Mutating a minibinder against 1,4-dihydroxy-2-naphthoyl-CoA hydrolase

The target is 1,4-dihydroxy-2-naphthoyl-CoA hydrolase from Cyanobacteriota.

Target sequence: MMIYYRTVRLGDTDAAGVVYFATALSICHEAYEASLEQAYINLRKFFNDPEQAIPIVHGEIDFFRPLFCGEKLEIHLLARQLKDSEFEIEYQIFKGSSEGEKAARALTRHVCINPISRQRSRLPDLMVQWLARINTTESERLY

Starting binder sequence: GYRYSVRLYREGNYYVARVILPNGKEVIKRKPADEDDDDYYFYENMLKLFHEYFSKDYMAKLLRQ

Predicted complex (target, then binder):
């Protein structure tokens, strides 16, 4: 499991002072990116690969509590492979620590494709290795 | 309570954003997918849909009902 630590910024919030839901998905994506870097994946090459793309094809978020500017979050990431070409990430968003209030849950589903043919392709070995790493019982802190 | 949910998915030739409010009411916005659009463009198009139809100000008003 990987844990991403993030303080809510003023720019993350709406006119009522609470985190806007699309910004919450962007914060989850920060955590995903940090987890890739922790596994030694070069983000520029990964997200600009002309022969392989791993786009998000489904998104969910459930809010249980409002999140305000200045709150410190723990975002716990777990991922599982669904098919040879497909995995999902589940995010659990806590105020303070995992012993604090669970404020939100998010889920994204990702598919590996060839961006030229647009056909699904098998996940590369580096992603299979990342999946194994993110699912260890020992927590890794992400920055 | 505050509890609400968002679901982002493709349904046929449409990108769909579905918001389920604390009172159980749903607000659904749809955008036609372009002929070239597929899994590759999904997330980018969903973010654009959100910012267009579910702005920060609009969401704040929806949640104050």
């Amino acid at each position: 499991m990987m844990i991403y630590y993030r303080t809510v910024r003023l720019g993350d919030t709406d006119a009522a002072g609470v985190v806007y839901f699309a910004t919450a998905l962007s914060i989850c994506h920060e955590a995903y990116e940090a987890s890739l870097e922790q596994a030694y994946i070069n983000l520029r090459k990964f997200f600009n690969d002309p022969e392989q793309a791993i786009p998000i094809v489904h998104g969910e978020i459930d809010f249980f509590r409002p999140l305000f500017c200045g709150e410190k979050l723990e975002i716990h990431l777990l991922a599982r492979q669904l098919k040879d070409s497909e995995f999902e990430i589940e995010y659990q968003i806590f105020k303070g620590s995992s012993e604090g209030e669970k404020a939100a849950r998010a889920l994204t589903r990702h598919v590996c494709i060839n961006p030229i043919s647009r056909q699904r392709s098998r996940l590369p070995d580096l992603m299979v290795q990342w999946l194994a790493r993110i699912n260890t019982t020992e927590s890794e802190r992400l920055y | 309570g505050y509890r609400y949910s968002v679901r982002l998915y493709r349904e046929g030739n449409y990108y769909v954003a579905r918001v389920i409010l604390p009172n159980g009411k749903e607000v659904i916005k749809r955008k036609p997918a372009d002929e070239d659009d597929d899994d590759y463009y999904f997330y980018e198009n969903m973010l654009k849909l959100f910012h267009e139809y579910f702005s920060k100000d609009y969401m704040a008003k929806l949640l104050r009902q």

All structures and outcomes here are computed predictions about the binding interface, not measurements.

1. Does the S55→D mutant bind better or worse than its parent sequence, the starting binder? Prediction: about the same. This binder loop position only grazes target Y20 with either side chain, and the added negative charge finds no partner. The mutation is not kept.

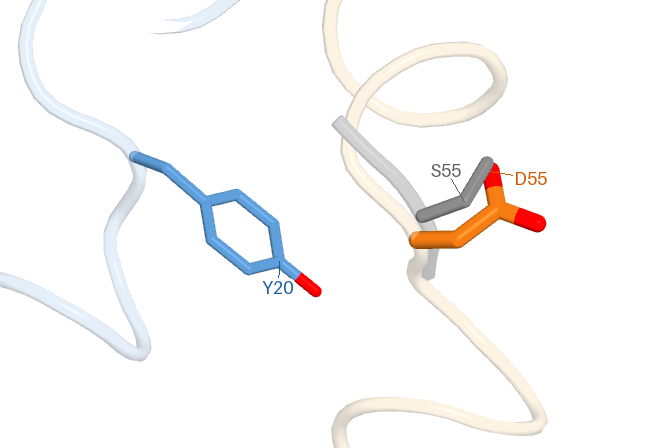
S55→D beside target Y20, with the old side chain gray, the new one orange and the target blue. Throughout, dashed lines are the polar contacts of just the one model drawn; the text counts only contacts that most of the models share.

2. Do V6→F, D36→E and Y40→Q together weaken or strengthen the association? Prediction: they weaken it, so the parent sequence stays. In the binder's first helix, Y40 rests against target A53, I113 and R118, whereas glutamine only skims that area. On the first strand, F6 keeps its backbone hydrogen bond to target I61 but stops packing against it. Loop position 36 remains peripheral, so lost packing at 6 and 40 is a plausible cause.

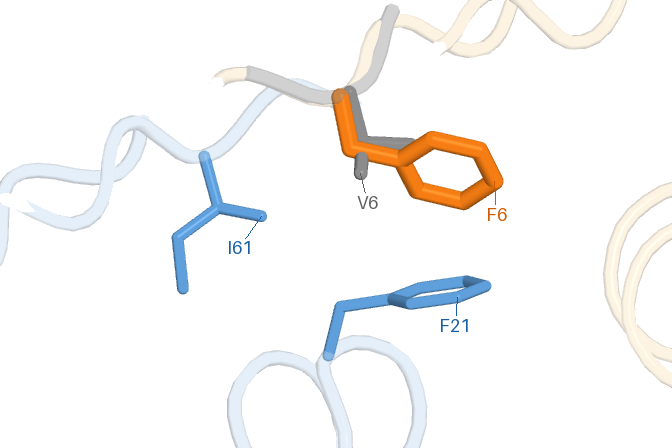
V6→F with target F21 and I61.

3. Is binding lost with R7→Y, L8→N and H51→Q? Prediction: yes, binding declines, and the mutant is dropped. Binder R7 forms salt bridges with target E60 and D62 and a hydrogen bond to the I61 backbone; neutral tyrosine merely leans on E60. Binder N8 keeps the backbone bond to target G59, and position 51 stays marginal. The missing charge pairing probably matters, though it is not tested alone.

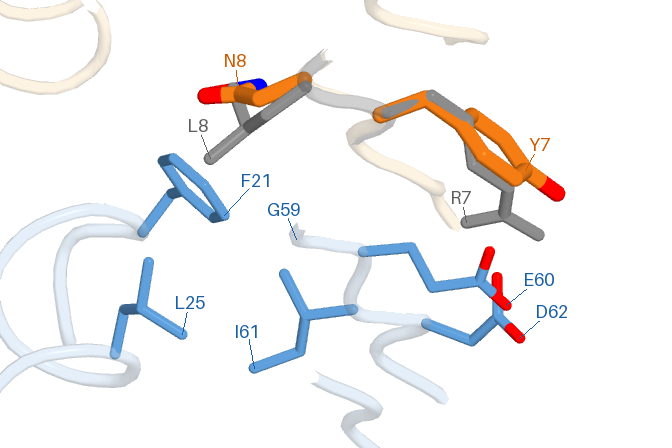
R7→Y and L8→N with target F21, G59, E60, I61 and D62.

4. Is Y4→S an improvement or a regression for binding? Prediction: a regression, and Y4 stays. This binder strand residue both pairs its backbone with target F63 and packs against it. Serine keeps the hydrogen bond and touches target F21, but gives up the F63 packing, as does binder Y2. Backbone pairing alone seems unable to replace the ring.

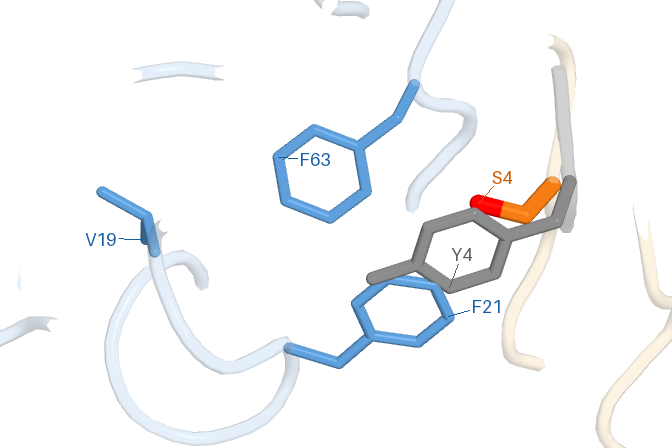
Y4→S with target V19, F21 and F63.

5. Would a mutant with Y4→E and R64→E bind better or worse than the parent sequence? Prediction: far worse, so neither is kept. Binder E4 retains both the backbone bond and the packing with target F63, while binder position 64 loses only a faint touch on target A16. These contacts do not explain so large a drop, though placing a carboxylate against an aromatic surface may be costly.

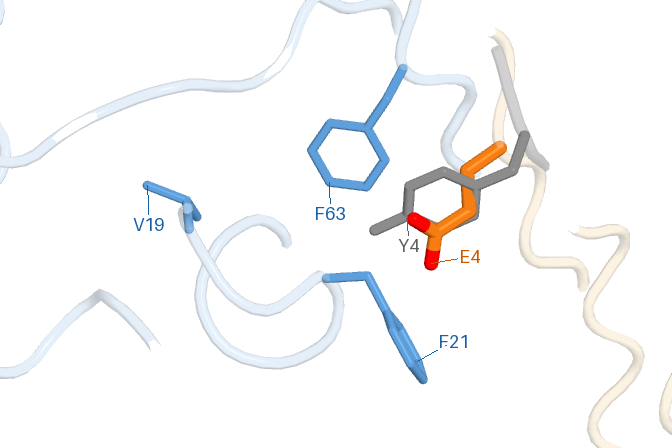
Y4→E with target V19, F21 and F63.

6. Does combining D39→E with Y43→Q weaken or strengthen the association? Prediction: it strengthens it, and this mutant becomes the parent sequence. Both sit in the binder's first helix. E39 keeps the salt bridge to target R120, although its packing on V57 and V111 is absent in this model. Q43 gives up tyrosine's contact with target H29 but hydrogen bonds to the I56 backbone. An amide suits exposed backbone, which may explain the gain, but either mutation could be responsible.

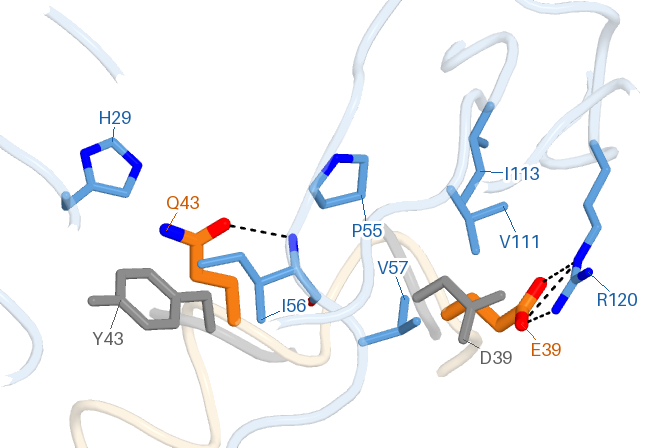
D39→E and Y43→Q with target H29, I56, V57, V111 and R120.

7. Do L8→E and Q43→P cost any binding? Prediction: yes, it falls, and both are discarded. Proline touches target H29 but cannot donate glutamine's hydrogen bond to target I56, and nearby binder Y40 shifts its contacts. Binder E8 stays paired with target G59 and adds a backbone hydrogen bond to H58, yet loses leucine's packing. Either that loss or a distorted helix could be to blame.

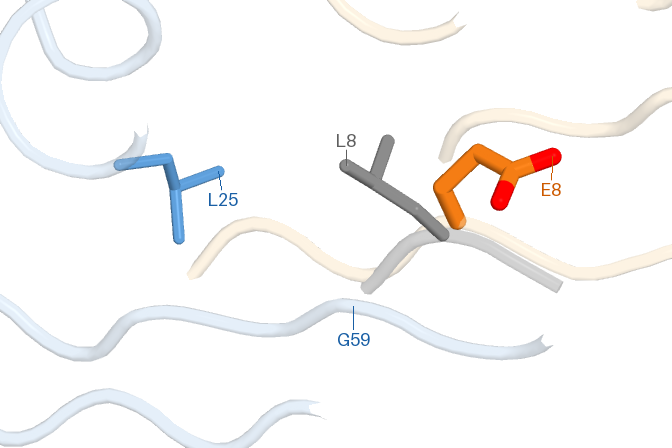
L8→E with target L25 and G59.

8. Is V6→F with L8→N a step forward or back from the parent sequence? Prediction: a step back in binding, so the parent sequence stands. Binder F6 additionally reaches target L25, and N8 adds hydrogen bonds to target H58 and G59, so the contacts give no clear reason. Crowding at 6, or the cost of stripping water from asparagine at 8, might outweigh the additions.

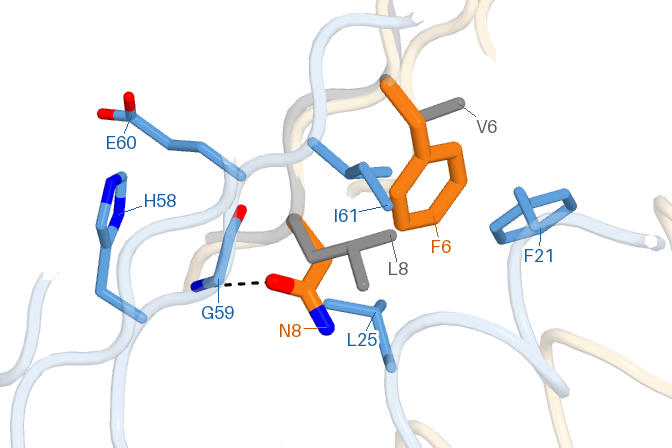
V6→F and L8→N with target F21, L25, H58, G59 and I61.

9. Suppose you are considering ordering F50→R: does it bind better or worse? Prediction: better, and it joins the parent sequence. In the binder's first helix, arginine keeps phenylalanine's packing against target F21 and A22 and extends it to Y20. Its long chain and flat, positive tip both suit aromatic neighbors, a likely reason for the gain from this lone mutation.

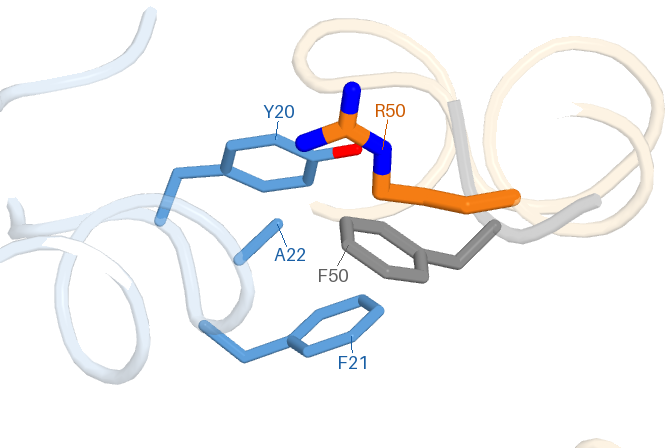
F50→R with target Y20, F21 and A22.

10. Does K56→W loosen or tighten the association? Prediction: it loosens it, and lysine stays. From the binder's second helix, K56 donates hydrogen bonds to the backbone of target G11 and T13. Tryptophan lies against target T13, D14 and Y20 but makes neither bond, suggesting that bulk cannot replace a well-placed amine at this loop.

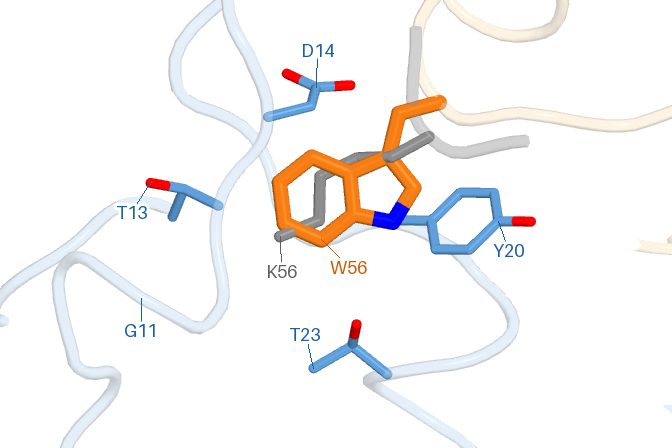
K56→W with target G11, T13, D14 and Y20.

11. Is binding lost with L8→M, D38→G and Q43→P? Prediction: yes, it declines sharply, and none is carried forward. Binder M8 preserves leucine's contacts with target G59. Glycine in the binder loop removes the salt bridge to target R118, and proline leaves target P55 and I56 without finding another steady contact. The damage probably centers on the start of the first helix, though the mutations cannot be separated.

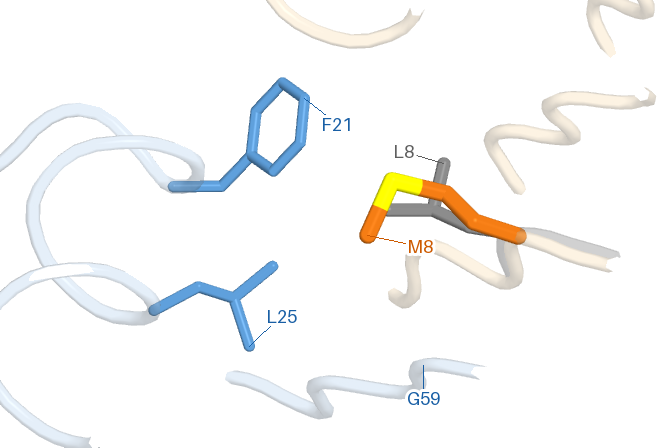
L8→M with target F21, L25 and G59.

12. Are K56→R, M59→V and A60→Q an improvement or a regression for binding? Prediction: a regression, leaving the parent sequence unchanged. All lie in the binder's second helix. V59 still meets target Y20 and F21, and Q60 gains a hydrogen bond to target D14. R56, however, loses the bond to target G11 and the packing on D14, which may outweigh that gain.

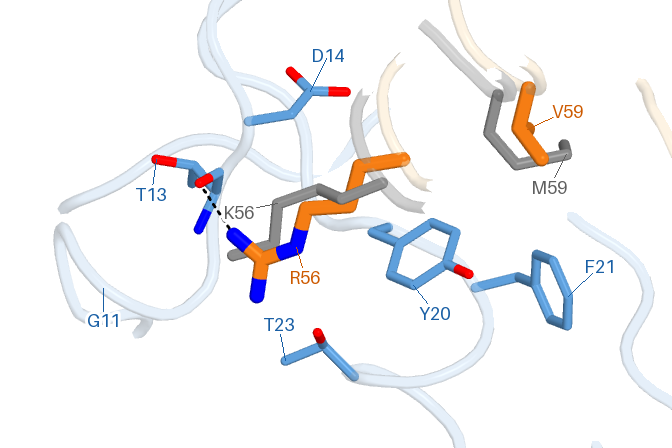
K56→R and M59→V with target G11, T13, D14, Y20 and F21.

13. Do L8→F, A17→I and Y58→K weaken or strengthen the association? Prediction: they strengthen it, and all enter the parent sequence. Binder F8 keeps the backbone pairing with target G59 while its ring reaches the hydrophobic F21 and L25. Binder R50 also gains a hydrogen bond to target Y20. The ring is the likeliest contributor, since binder positions 17 and 58 make no lasting target contact, but they could act through the fold.

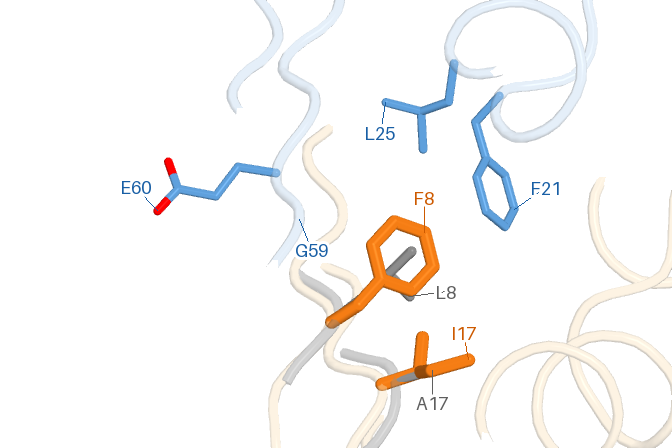
L8→F and A17→I with target F21, L25 and G59.

14. Does the mutant with S5→I, E39→Q and R50→M bind the target better or worse than the parent sequence? Prediction: much worse, and it is set aside. Binder Q39 reduces the salt bridge with target R120 to a hydrogen bond and leaves V111. Binder M50 retains target F21 but loses A22 and the bond to Y20. New packing between binder strand residue I5 and target D62 apparently cannot offset these losses.

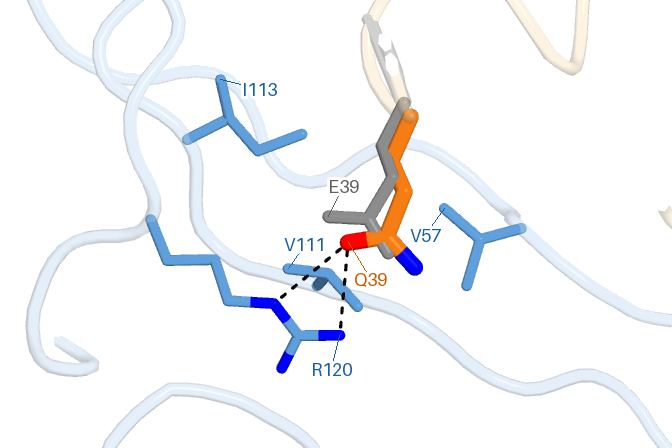
E39→Q with target V57, V111, I113 and R120.

15. Does binding suffer with F8→R and F42→L? Prediction: yes, greatly, so both phenylalanines stay. Binder R8 keeps only its backbone bond to target G59, abandoning F21 and L25. In the first helix, F42 spans target I56, V57 and H58, whereas the smaller leucine reaches just V57. Both mutations strip away aromatic packing, a likely source of the decline.

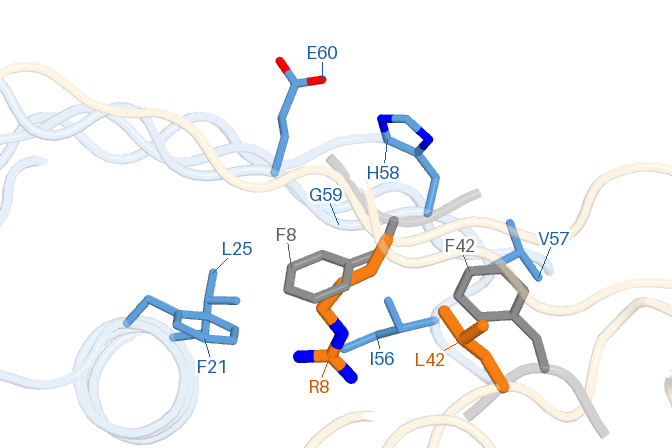
F8→R and F42→L with target F21, L25, I56, V57, H58 and G59.

16. Is D38→P an advance or a setback for binding? Prediction: neither; it is on par, and the parent sequence keeps D38. Proline forfeits this binder loop's salt bridge to target R118, while binder Y40 trades target A53 and P115 for P55. The bridge appears dispensable, unless proline compensates by stiffening the loop, so its loss alone may not explain mutant 11.

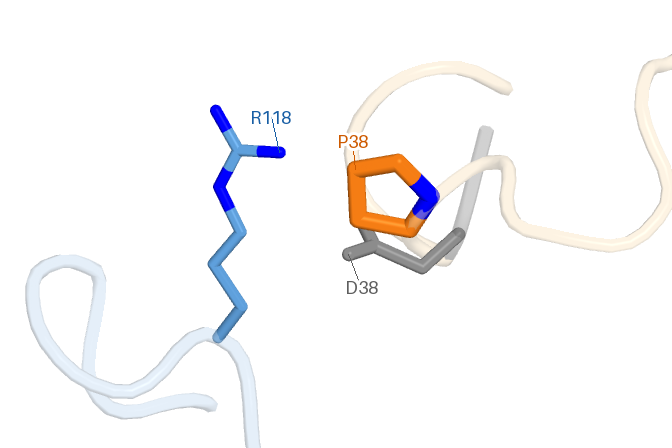
D38→P with target R118.

17. Does the mutant carrying V6→E, F8→A and K56→R associate more weakly or more strongly? Prediction: far more weakly, and it is not kept. The strand's backbone bonds survive, but binder E6 stops packing on target I61, and A8 cannot reach target F21 or L25. Binder R50 also loses its hold on target Y20, F21 and A22. Here R56 keeps the bonds to target G11 and T13 and adds T23, pointing to the strand mutations as the likelier cause.

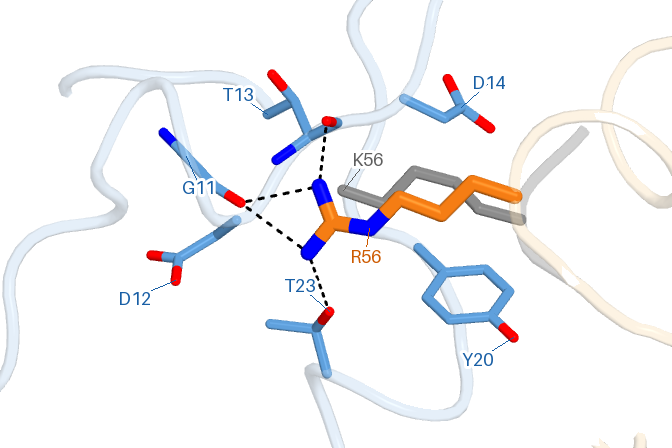
K56→R with target G11, T13, D14, Y20 and T23.

18. If you order V6→I, F8→I and K56→S together, should you expect better or worse binding? Prediction: far worse, so the parent sequence remains. Binder I6 matches valine's contacts, but I8 loses the ring's packing on target F21, L25 and G59, suggesting that shape matters as well as hydrophobicity. The short S56 also loses the hydrogen bonds to target G11 and T13, and may share the blame.

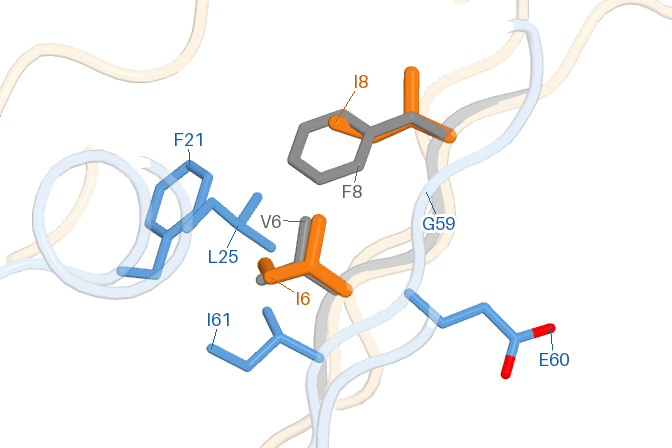
V6→I and F8→I with target F21, L25, G59 and I61.

19. Is binding lost with V6→H, Y40→A and F42→M? Prediction: yes, it drops steeply, and the mutations are rejected. Binder H6 no longer packs on target I61, A40 hardly reaches the patch around target I113, and M42 holds only target V57. Binder Q43 and R50 lose their hydrogen bonds too, so the rings at 40 and 42 may help seat the whole helix.

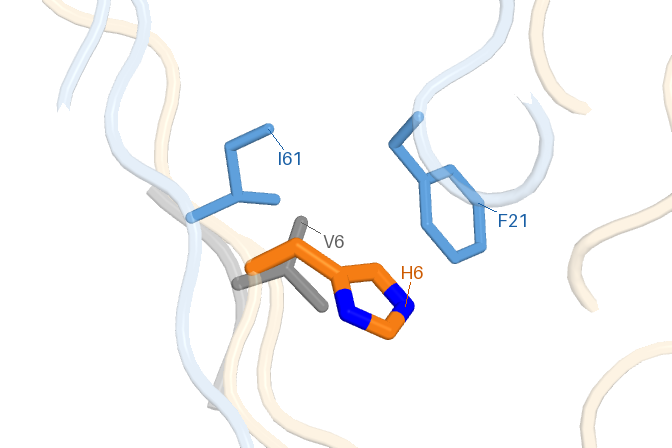
V6→H with target F21 and I61.

The best design overall is mutant 13, which carries L8→F, A17→I, D39→E, Y43→Q, F50→R and Y58→K. It is predicted to bind far better than the starting binder, and its interface is modelled with confidence.

Final binder sequence: GYRYSVRFYREGNYYVIRVILPNGKEVIKRKPADEDDDEYYFQENMLKLRHEYFSKDKMAKLLRQ

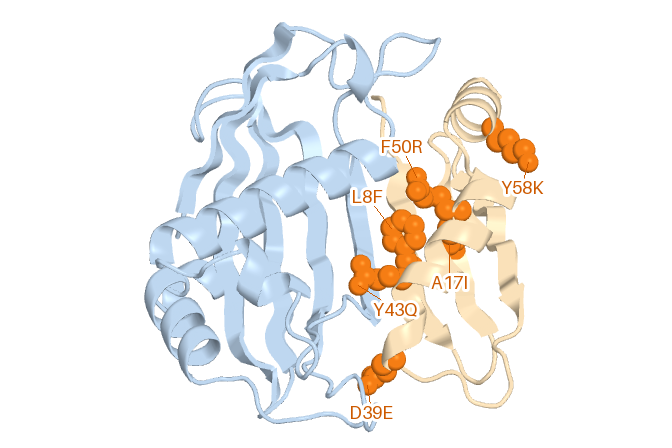
The final complex, with the target pale blue, the binder pale orange and side chains that differ from the start as orange spheres.

For this target, the predictions favor a binder strand whose backbone pairs with target G59, I61 and F63 and whose side chains match the surface alongside. That means tyrosine at 4 against target F63, a compact valine at 6 against F21 and I61, a positive arginine at 7 facing E60 and D62, and phenylalanine at 8 reaching F21 and L25.

In the binder's helices, they favor an acid at 39 for target R120, aromatic rings at 40 and 42 for the patches around target I113 and V57, and glutamine at 43 for the target I56 backbone. Arginine suits position 50, beside target Y20, and lysine suits 56, at the backbone of target G11 and T13. Of these preferences, only those at 4, 50 and 56 rest on single mutations; the others are inferred from combinations.

The predictions disfavor mutants that shrink the rings at binder positions 4, 8, 40 and 42, put charge at 4, 6 or 8, neutralize 7 or 39, or place proline at 43. The loop mutations at 38 and 55 that are tested alone make little predicted difference, and extra contacts do not by themselves ensure a better design.